# Nanobody mutations against a Bacteroidota DUF4625 protein

A glutamate on one strand of the target, a DUF4625 domain-containing protein from Bacteroidota, gathered a cluster of hydrogen bonds from the starting nanobody's CDR2. CDR1 lay against a target loop with aromatic and acidic residues, while CDR3 reached another strand. None of these binders was made or assayed, so all structures and binding effects are predictions.

Target sequence: MKSINKPILFVLSFMFILSSCQENAEPNLPSPTIDNLEIGLNNDEIGVIGEDFHLNADILAGELIEQVQIQINPIDEESYDAYWAFELTWEEYKGVRNTNVHKHFDIPEDAVEGVYDFLIIVTDQNGTITEEKRSITIYKEENLPTAP

Starting nanobody, numbered sequentially rather than by an antibody scheme: QVQLQESGGGLVQPGGSLRLSCAASGFPFGYRAMSWVRQAPGEGREWVSYISVTGRTKYYADSVKGRFTIARDNVKNTLYLLMDSLKSDDTAVYYCARARTNSLGGRSVEDFDVWGQGTQVTVSS

The predicted pose of the binder on its target:
Amino acid sequence: MKSINKPILFVLSFMFILSSCQENAEPNLPSPTIDNLEIGLNNDEIGVIGEDFHLNADILAGELIEQVQIQINPIDEESYDAYWAFELTWEEYKGVRNTNVHKHFDIPEDAVEGVYDFLIIVTDQNGTITEEKRSITIYKEENLPTAP
Amino acid sequence: QVQLQESGGGLVQPGGSLRLSCAASGFPFGYRAMSWVRQAPGEGREWVSYISVTGRTKYYADSVKGRFTIARDNVKNTLYLLMDSLKSDDTAVYYCARARTNSLGGRSVEDFDVWGQGTQVTVSS
Repeated sequence: MKSINKPILFVLSFMFILSSCQENAEPNLPSPTIDNLEIGLNNDEIGVIGEDFHLNADILAGELIEQVQIQINPIDEESYDAYWAFELTWEEYKGVRNTNVHKHFDIPEDAVEGVYDFLIIVTDQNGTITEEKRSITIYKEENLPTAP
Repeated sequence: QVQLQESGGGLVQPGGSLRLSCAASGFPFGYRAMSWVRQAPGEGREWVSYISVTGRTKYYADSVKGRFTIARDNVKNTLYLLMDSLKSDDTAVYYCARARTNSLGGRSVEDFDVWGQGTQVTVSS
């Protein structure tokens, strides 16, 4: 019986081979990694206008860190009372291979309530870039869902 | 409808300067990170420069650092590329492109969801 060893099985193998023949010539430059990302107090992904905000991340460079940045950007699906976006750049990690980034900063007083994209971006001295994206919600203190 | 329209290309001698403009309409321009991307004859598309939503963060390909400046005017919904010290290697069609996400991480054609028609820049001796 030759039906089990058939051309049908070889045809399926050819289909898998054809699928795997995509050209994927990526550069060999190592990219940074971002692990244990926490944003907001207790990693709650909430920012309160005029109050402290928490960021924690473990960063391993591909080669050496050039800079670490965060961006808080509006999204198309949200309706805001006014335009607002925010970014901070930290160059103090330049030339470090492995670090914990632990930062606190106040959500600016001019921030606008709503849902935002939160990006953490690590740029390596080898030119590679790694980013992580989360969603955060910014509230006035009086509008916090769990406000006392 | 969402549109990006480039202008300002032309013929220039080596060492010359040009200012490209990109007029945006049909979307909230100030909410979106933007890039310039170029395509030389017979080449793939090459990312040139990025500007963040706020306009405060700017990145450049190594081949153009120190010679090109990206800028934006979120009131006029316009993106700019100021090109100085032009070389023959800068000859290309220059595209204004809207990033699919507001992140720096993507520099491939797939990372942009809106493209202009392009403007030709020719640097010739």

## R32F+R107P

R32F+R107P was predicted to bind far worse than the starting baseline. Binder R32 had formed a salt bridge with target D76, which phenylalanine cannot do, while binder R107 had only grazed target G127 and I129. No reliable pose emerged, leaving lost charge and proline's backbone restriction as possible causes.

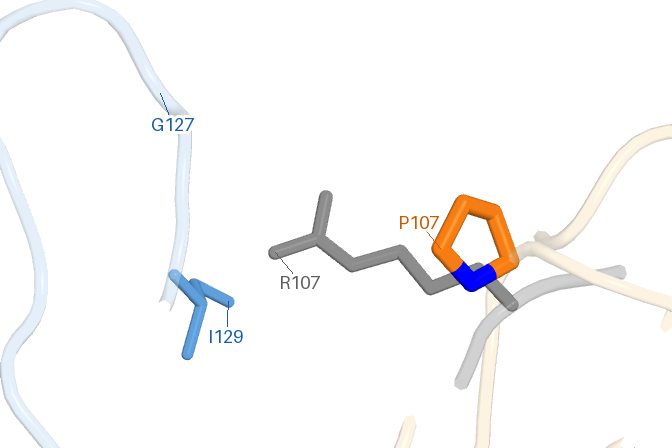
R107P laid onto the earlier pose, with the old side chain gray, the new one orange and target G127 and I129 blue. Dashes in these pictures mark polar contacts in a single prediction; the discussion ignores those that don't recur across predictions.

## T57I+R107M

Predicted affinity fell sharply with T57I+R107M. Binder T57 in CDR2 had hydrogen-bonded to target Q69 and E87, and isoleucine lacks its hydroxyl. That loss plausibly mattered, but the design could not be placed confidently, and R107M may have contributed.

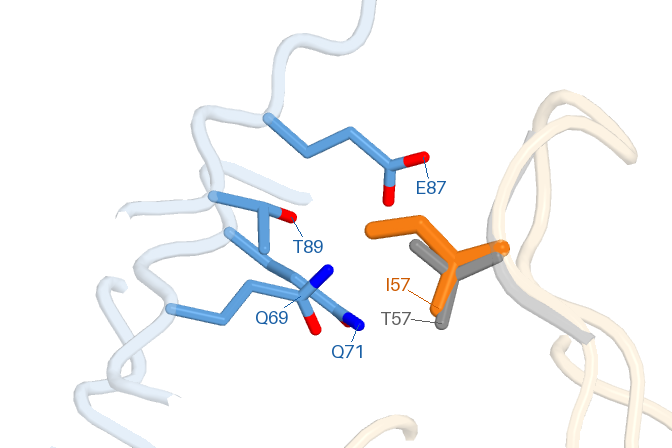
T57I laid onto the earlier pose, near target Q69 and E87.

## Y31F+S103H

Y31F+S103H weakened predicted binding. Binder F31 kept the tyrosine's packing against target P74, I75, Y80 and Y83 and added D76. Binder H103 retained a hydrogen bond to target E131 and reached I121. These contacts did not explain the decline.

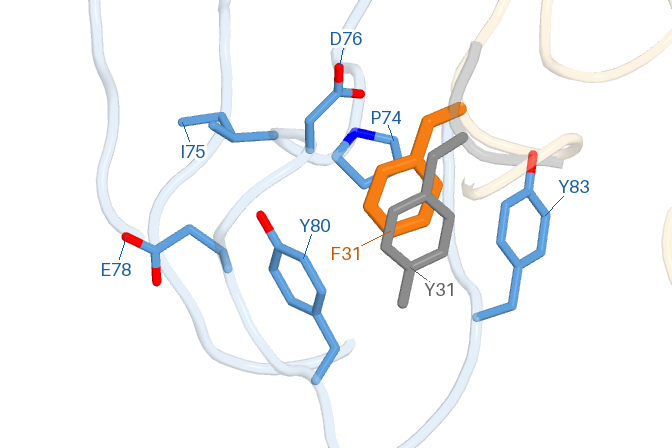
Y31F among target P74, I75, D76, Y80 and Y83.

## R56T

R56T was predicted to be beneficial and became the baseline. Both side chains at this CDR2 position only brushed target E87, so the contacts offered no clear reason.

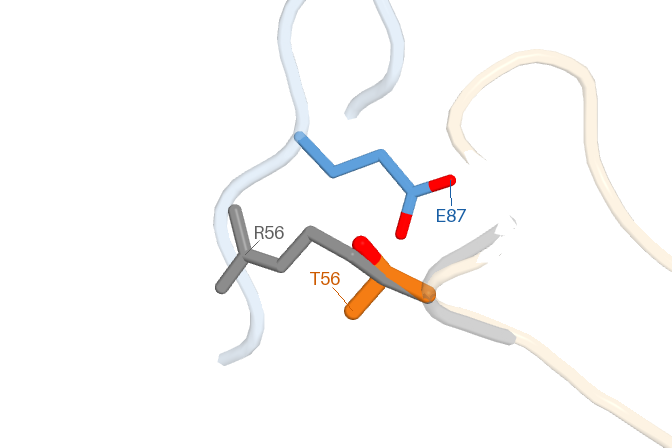
R56T beside target E87, with the old binder laid onto the new pose.

## Y31K+L104V

Y31K+L104V gave much lower predicted affinity. Binder K31 traded packing on target I75 for hydrogen bonds to the I75 and E78 backbone, and binder V104 lost target I129. The pose shifted, breaking the bond from binder G30 to target Y83 and parting binder V53 from target N73. The new bonds apparently could not compensate.

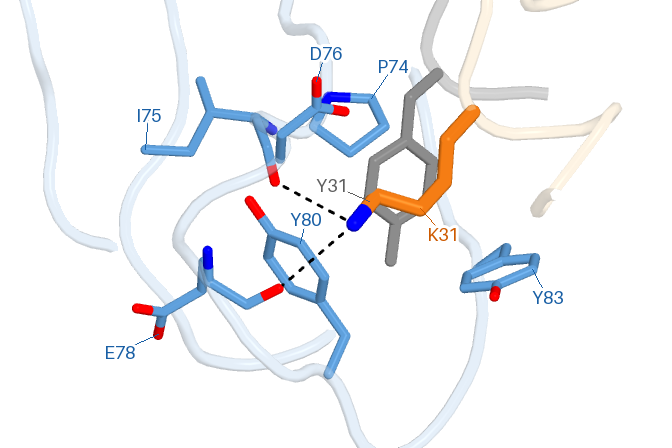
Y31K among target P74, I75, E78, Y80 and Y83.

## T56L+G105L

Predicted binding was stronger with T56L+G105L, and both were carried forward. Binder L56 now packed against target E87. In CDR3, L105 covered target I129 and E131, where glycine had made no lasting contact, and binder T57 gained packing on target Q69. Extra buried surface probably helped.

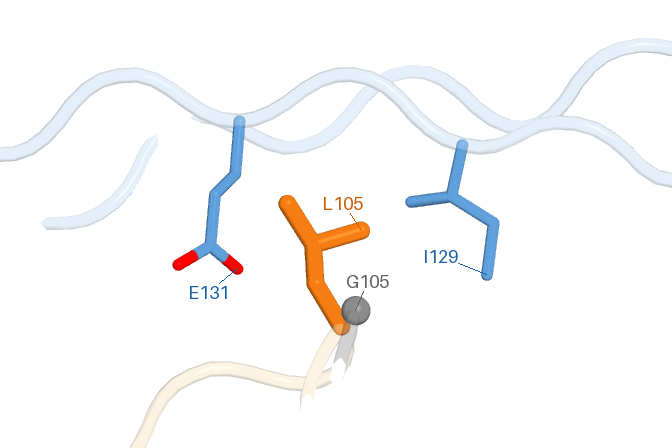
G105L against target I129 and E131.

## R32N+L56K

R32N+L56K was predicted to be strongly deleterious. Binder K56 still lay against target E87, but binder N32 lost the salt bridge to target D76. The pose moved, and binder L104 left target I121. Another large loss on replacing R32 suggested that its charge pairing mattered, although it was never mutated alone.

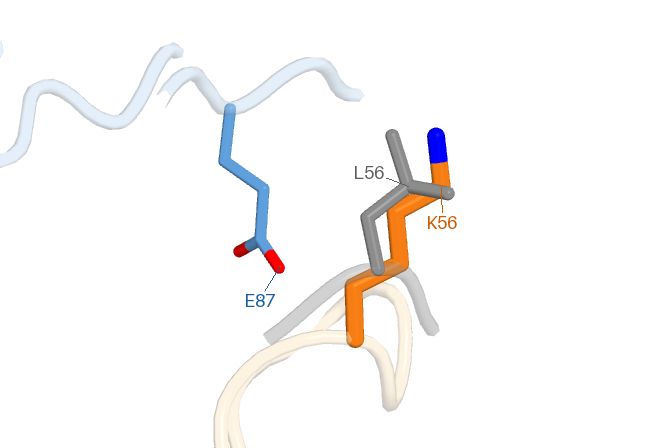
L56K beside target E87.

## R100Y

R100Y was predicted to be neutral and was not kept. Neither residue at this CDR3 position engaged the target steadily, and new packing between binder L104 and target I129 brought no evident benefit.

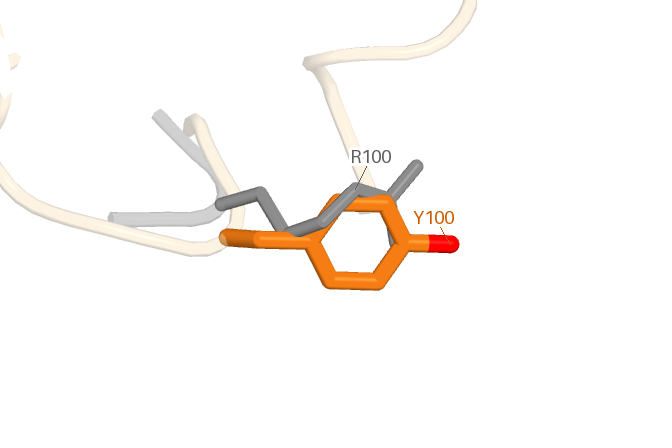
R100Y, with no target residue close enough to draw.

## Y31L+Y50R

Predicted affinity decreased with Y31L+Y50R. Binder L31 held target P74 and Y83 but lost I75 and Y80, suggesting that leucine filled the loop less well than a ring. Binder R50 gave up a marginal contact with target Q71. The pose shifted, rearranging nearby packing and removing the bond from binder G30 to target Y83.

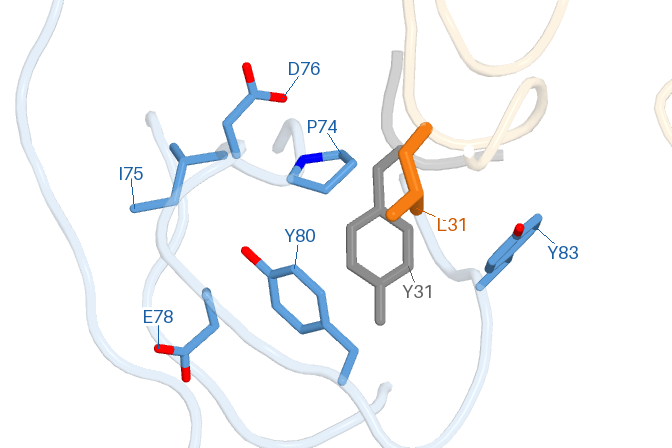
Y31L among target P74, I75, Y80 and Y83.

## G30T+N102Y

G30T+N102Y left predicted binding about the same, so the baseline stood. Binder T30 kept the backbone bond to target Y83 and added packing there. Binder Y102 leaned on target K133, where asparagine had made only glancing contacts nearby. As the pose moved, binder R107 gained a hydrogen bond to target G127 and binder Y59 lost one to target T123, perhaps offsetting the gains.

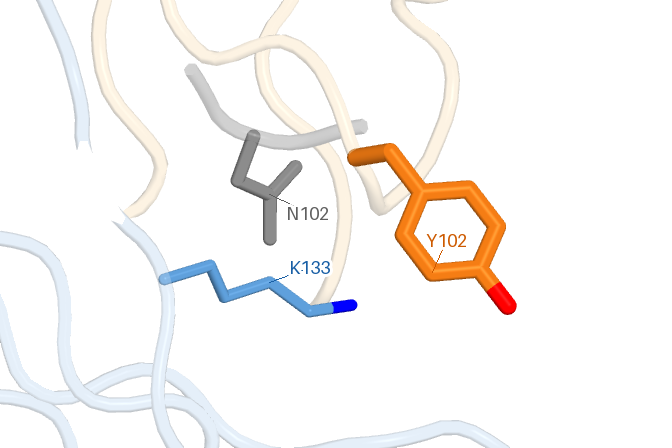
N102Y near target K133, with the old binder laid onto the new pose.

## L56T+L104I

Predicted affinity was essentially unchanged by L56T+L104I, which was not adopted. Binder T56 surrendered the packing on target E87. Binder I104, like leucine, touched target I121 and bonded through its backbone to E131, consistent with a conservative exchange.

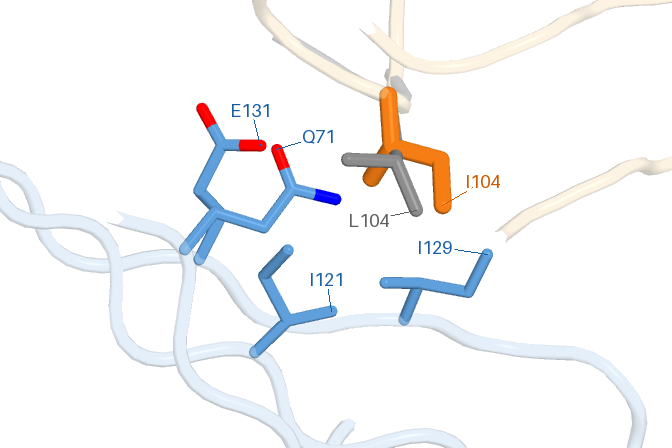
L104I near target I121, I129 and E131.

## Y31F

Y31F alone was predicted to be neutral, and tyrosine stayed. The ring preserved its packing in the target loop and added target D76, so the hydroxyl appeared dispensable. This pointed toward S103H in the earlier paired loss, although the baseline had since changed.

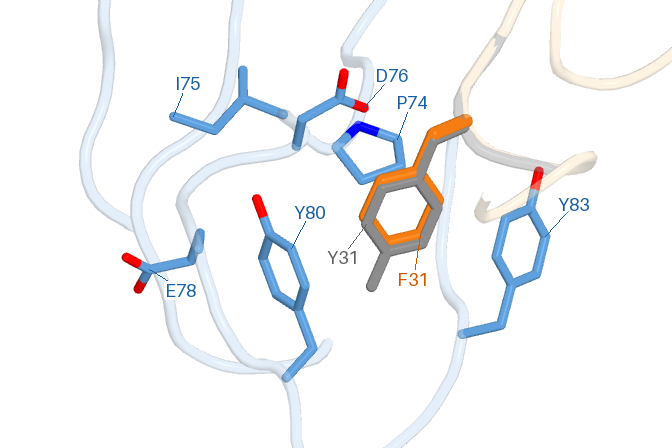
Y31F within the target loop at P74, I75, D76, Y80 and Y83.

## Y31L+S52D

Y31L+S52D was predicted to bind far worse and yielded no dependable pose. Binder S52 had hydrogen-bonded to target E87, so aspartate would probably bring like charges together. That repulsion may have compounded the loss of the ring at binder position 31.

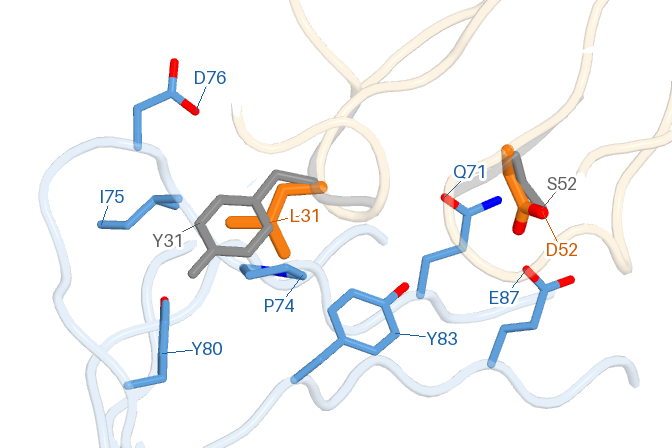
Y31L+S52D laid onto the earlier pose, near target P74, Y80, Y83 and E87.

## P28K+L105G

P28K+L105G made little difference to predicted affinity and was set aside. Binder K28 skimmed target D76 and E78, whereas proline had lacked steady contact. Binder G105 lost the packing on target I129 and E131, but the pose shifted and binder L104 picked up I129, possibly compensating.

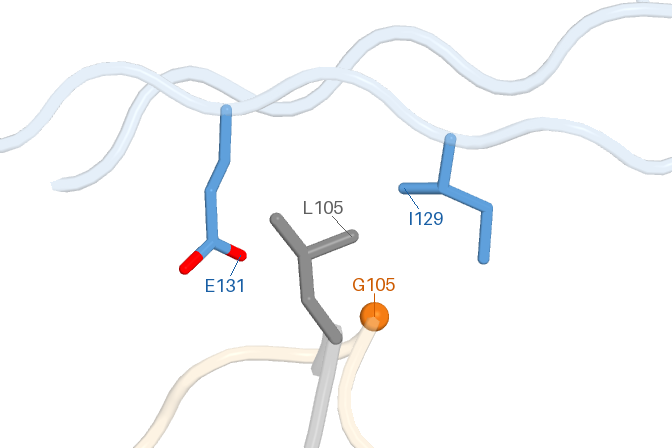
L105G beside target I129 and E131.

## T101D+L104I

Predicted affinity increased with T101D+L104I, which became the baseline. Binder position 101, previously without a stable contact, gained a backbone hydrogen bond to target K133. Binder I104 stayed on target I121 but lost the bond to E131. An acid near that lysine was a plausible advantage, though T101D was not examined alone.

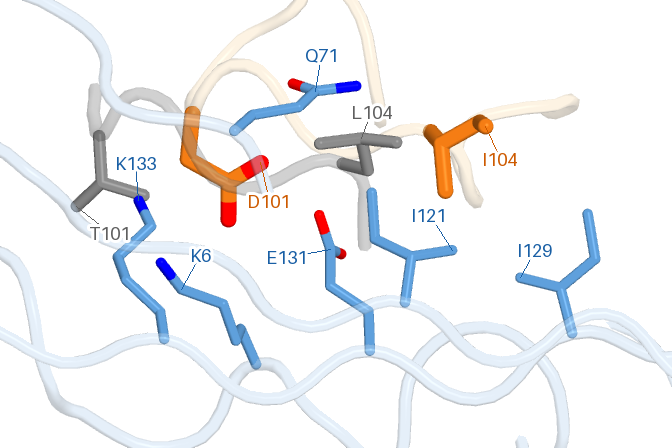
T101D+L104I near target I121, I129, E131 and K133.

## V53I+D101I

Predicted binding was far weaker with V53I+D101I. Binder V53 had rested on target N73, and binder D101 had bonded to target K133. Crowding at the former or lost charge at the latter could have been responsible, but no trustworthy pose was available to distinguish them.

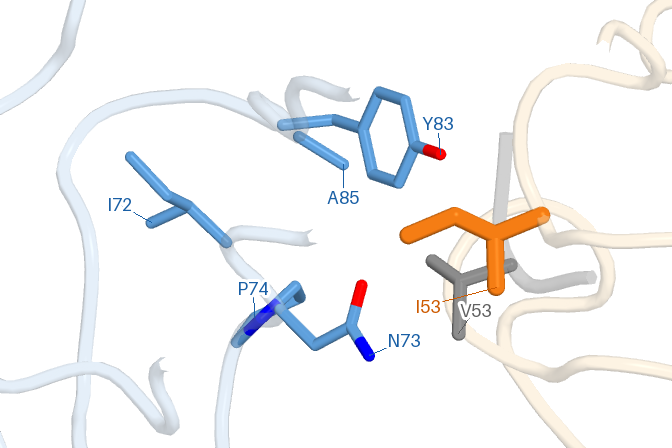
V53I laid onto the earlier pose, near target N73, P74 and A85.

## N102S

N102S was predicted to bind about as well as the baseline and was not retained. In CDR3, serine replaced faint contacts with target N73, L119 and E131 with a hydrogen bond to D117. Such a bond may merely repay the cost of displacing water.

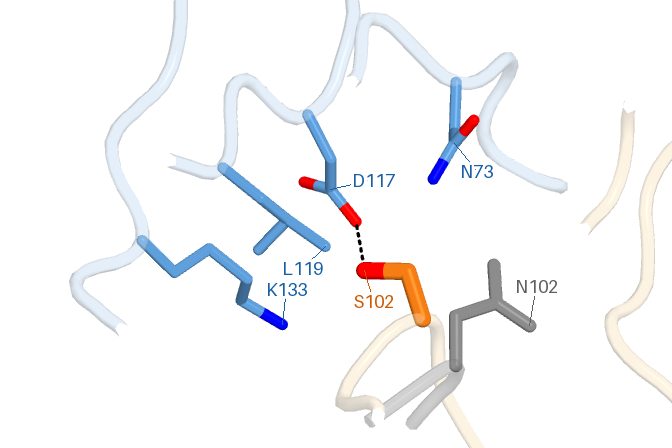
N102S near target N73, D117, L119 and K133.

## P28K+G30I

P28K+G30I gave higher predicted affinity, and both were kept. Binder I30 preserved the backbone bond to target Y83 and added packing against it, while binder K28 stayed at the fringe of target D76 and E78. Binder D101 also gained a salt bridge with target K133. Nonpolar contact and charge complementarity may both have helped, but neither mutation was isolated.

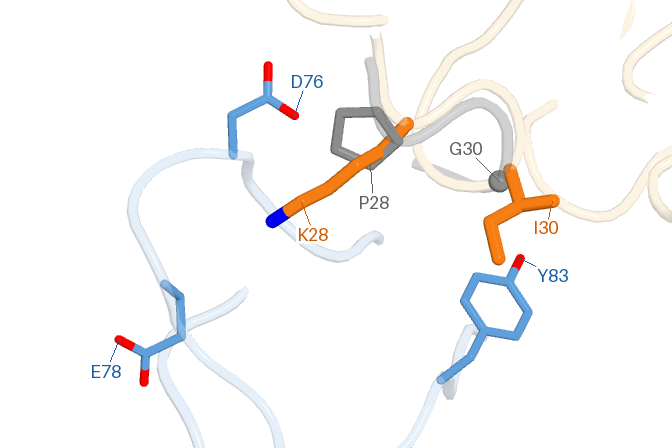
P28K+G30I near target D76, E78 and Y83.

## P28K+G30I+R56L+T101D+L104I+G105L

These accumulated mutations made the best design, which had a confidently modelled interface and was predicted to bind far better than the start.

Final sequence: QVQLQESGGGLVQPGGSLRLSCAASGFKFIYRAMSWVRQAPGEGREWVSYISVTGLTKYYADSVKGRFTIARDNVKNTLYLLMDSLKSDDTAVYYCARARDNSILGRSVEDFDVWGQGTQVTVSS

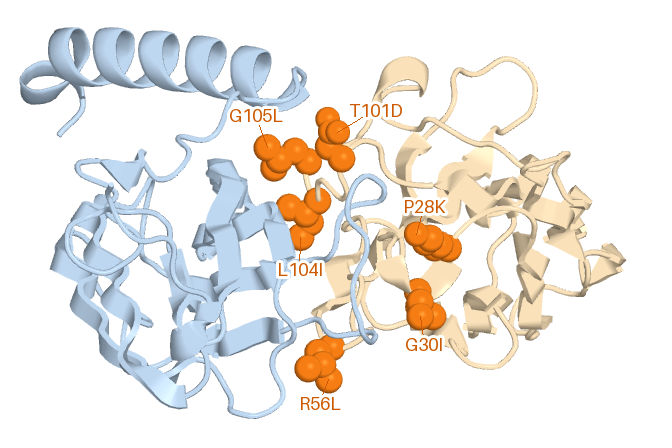
The whole final complex, with the target pale blue, the binder pale orange and side chains changed from the start as orange spheres.

In CDR1, the predictions favored an aromatic ring at position 31 for the target's P74–Y83 loop, arginine at 32 opposite target D76, and isoleucine at 30 against target Y83, introduced alongside binder K28. In CDR2, they favored keeping the small hydroxyl residues S52, T54 and T57 around target E87, with binder V53 on target N73 and binder Y59 on target T123. In CDR3, they favored aspartate at 101 facing target K133, serine at 103 bonding to target E131, and aliphatic side chains at 104 and 105 over target I121 and I129. The leucines at binder 56 and 105 appeared less critical, since each was removed in a neutral pair.

The changes to avoid, all inferred from paired mutations, were removing the ring at binder 31 or the arginine at 32, enlarging 53 or 103, making 101 hydrophobic, and replacing the hydroxyls that faced target E87 with acidic or nonpolar groups.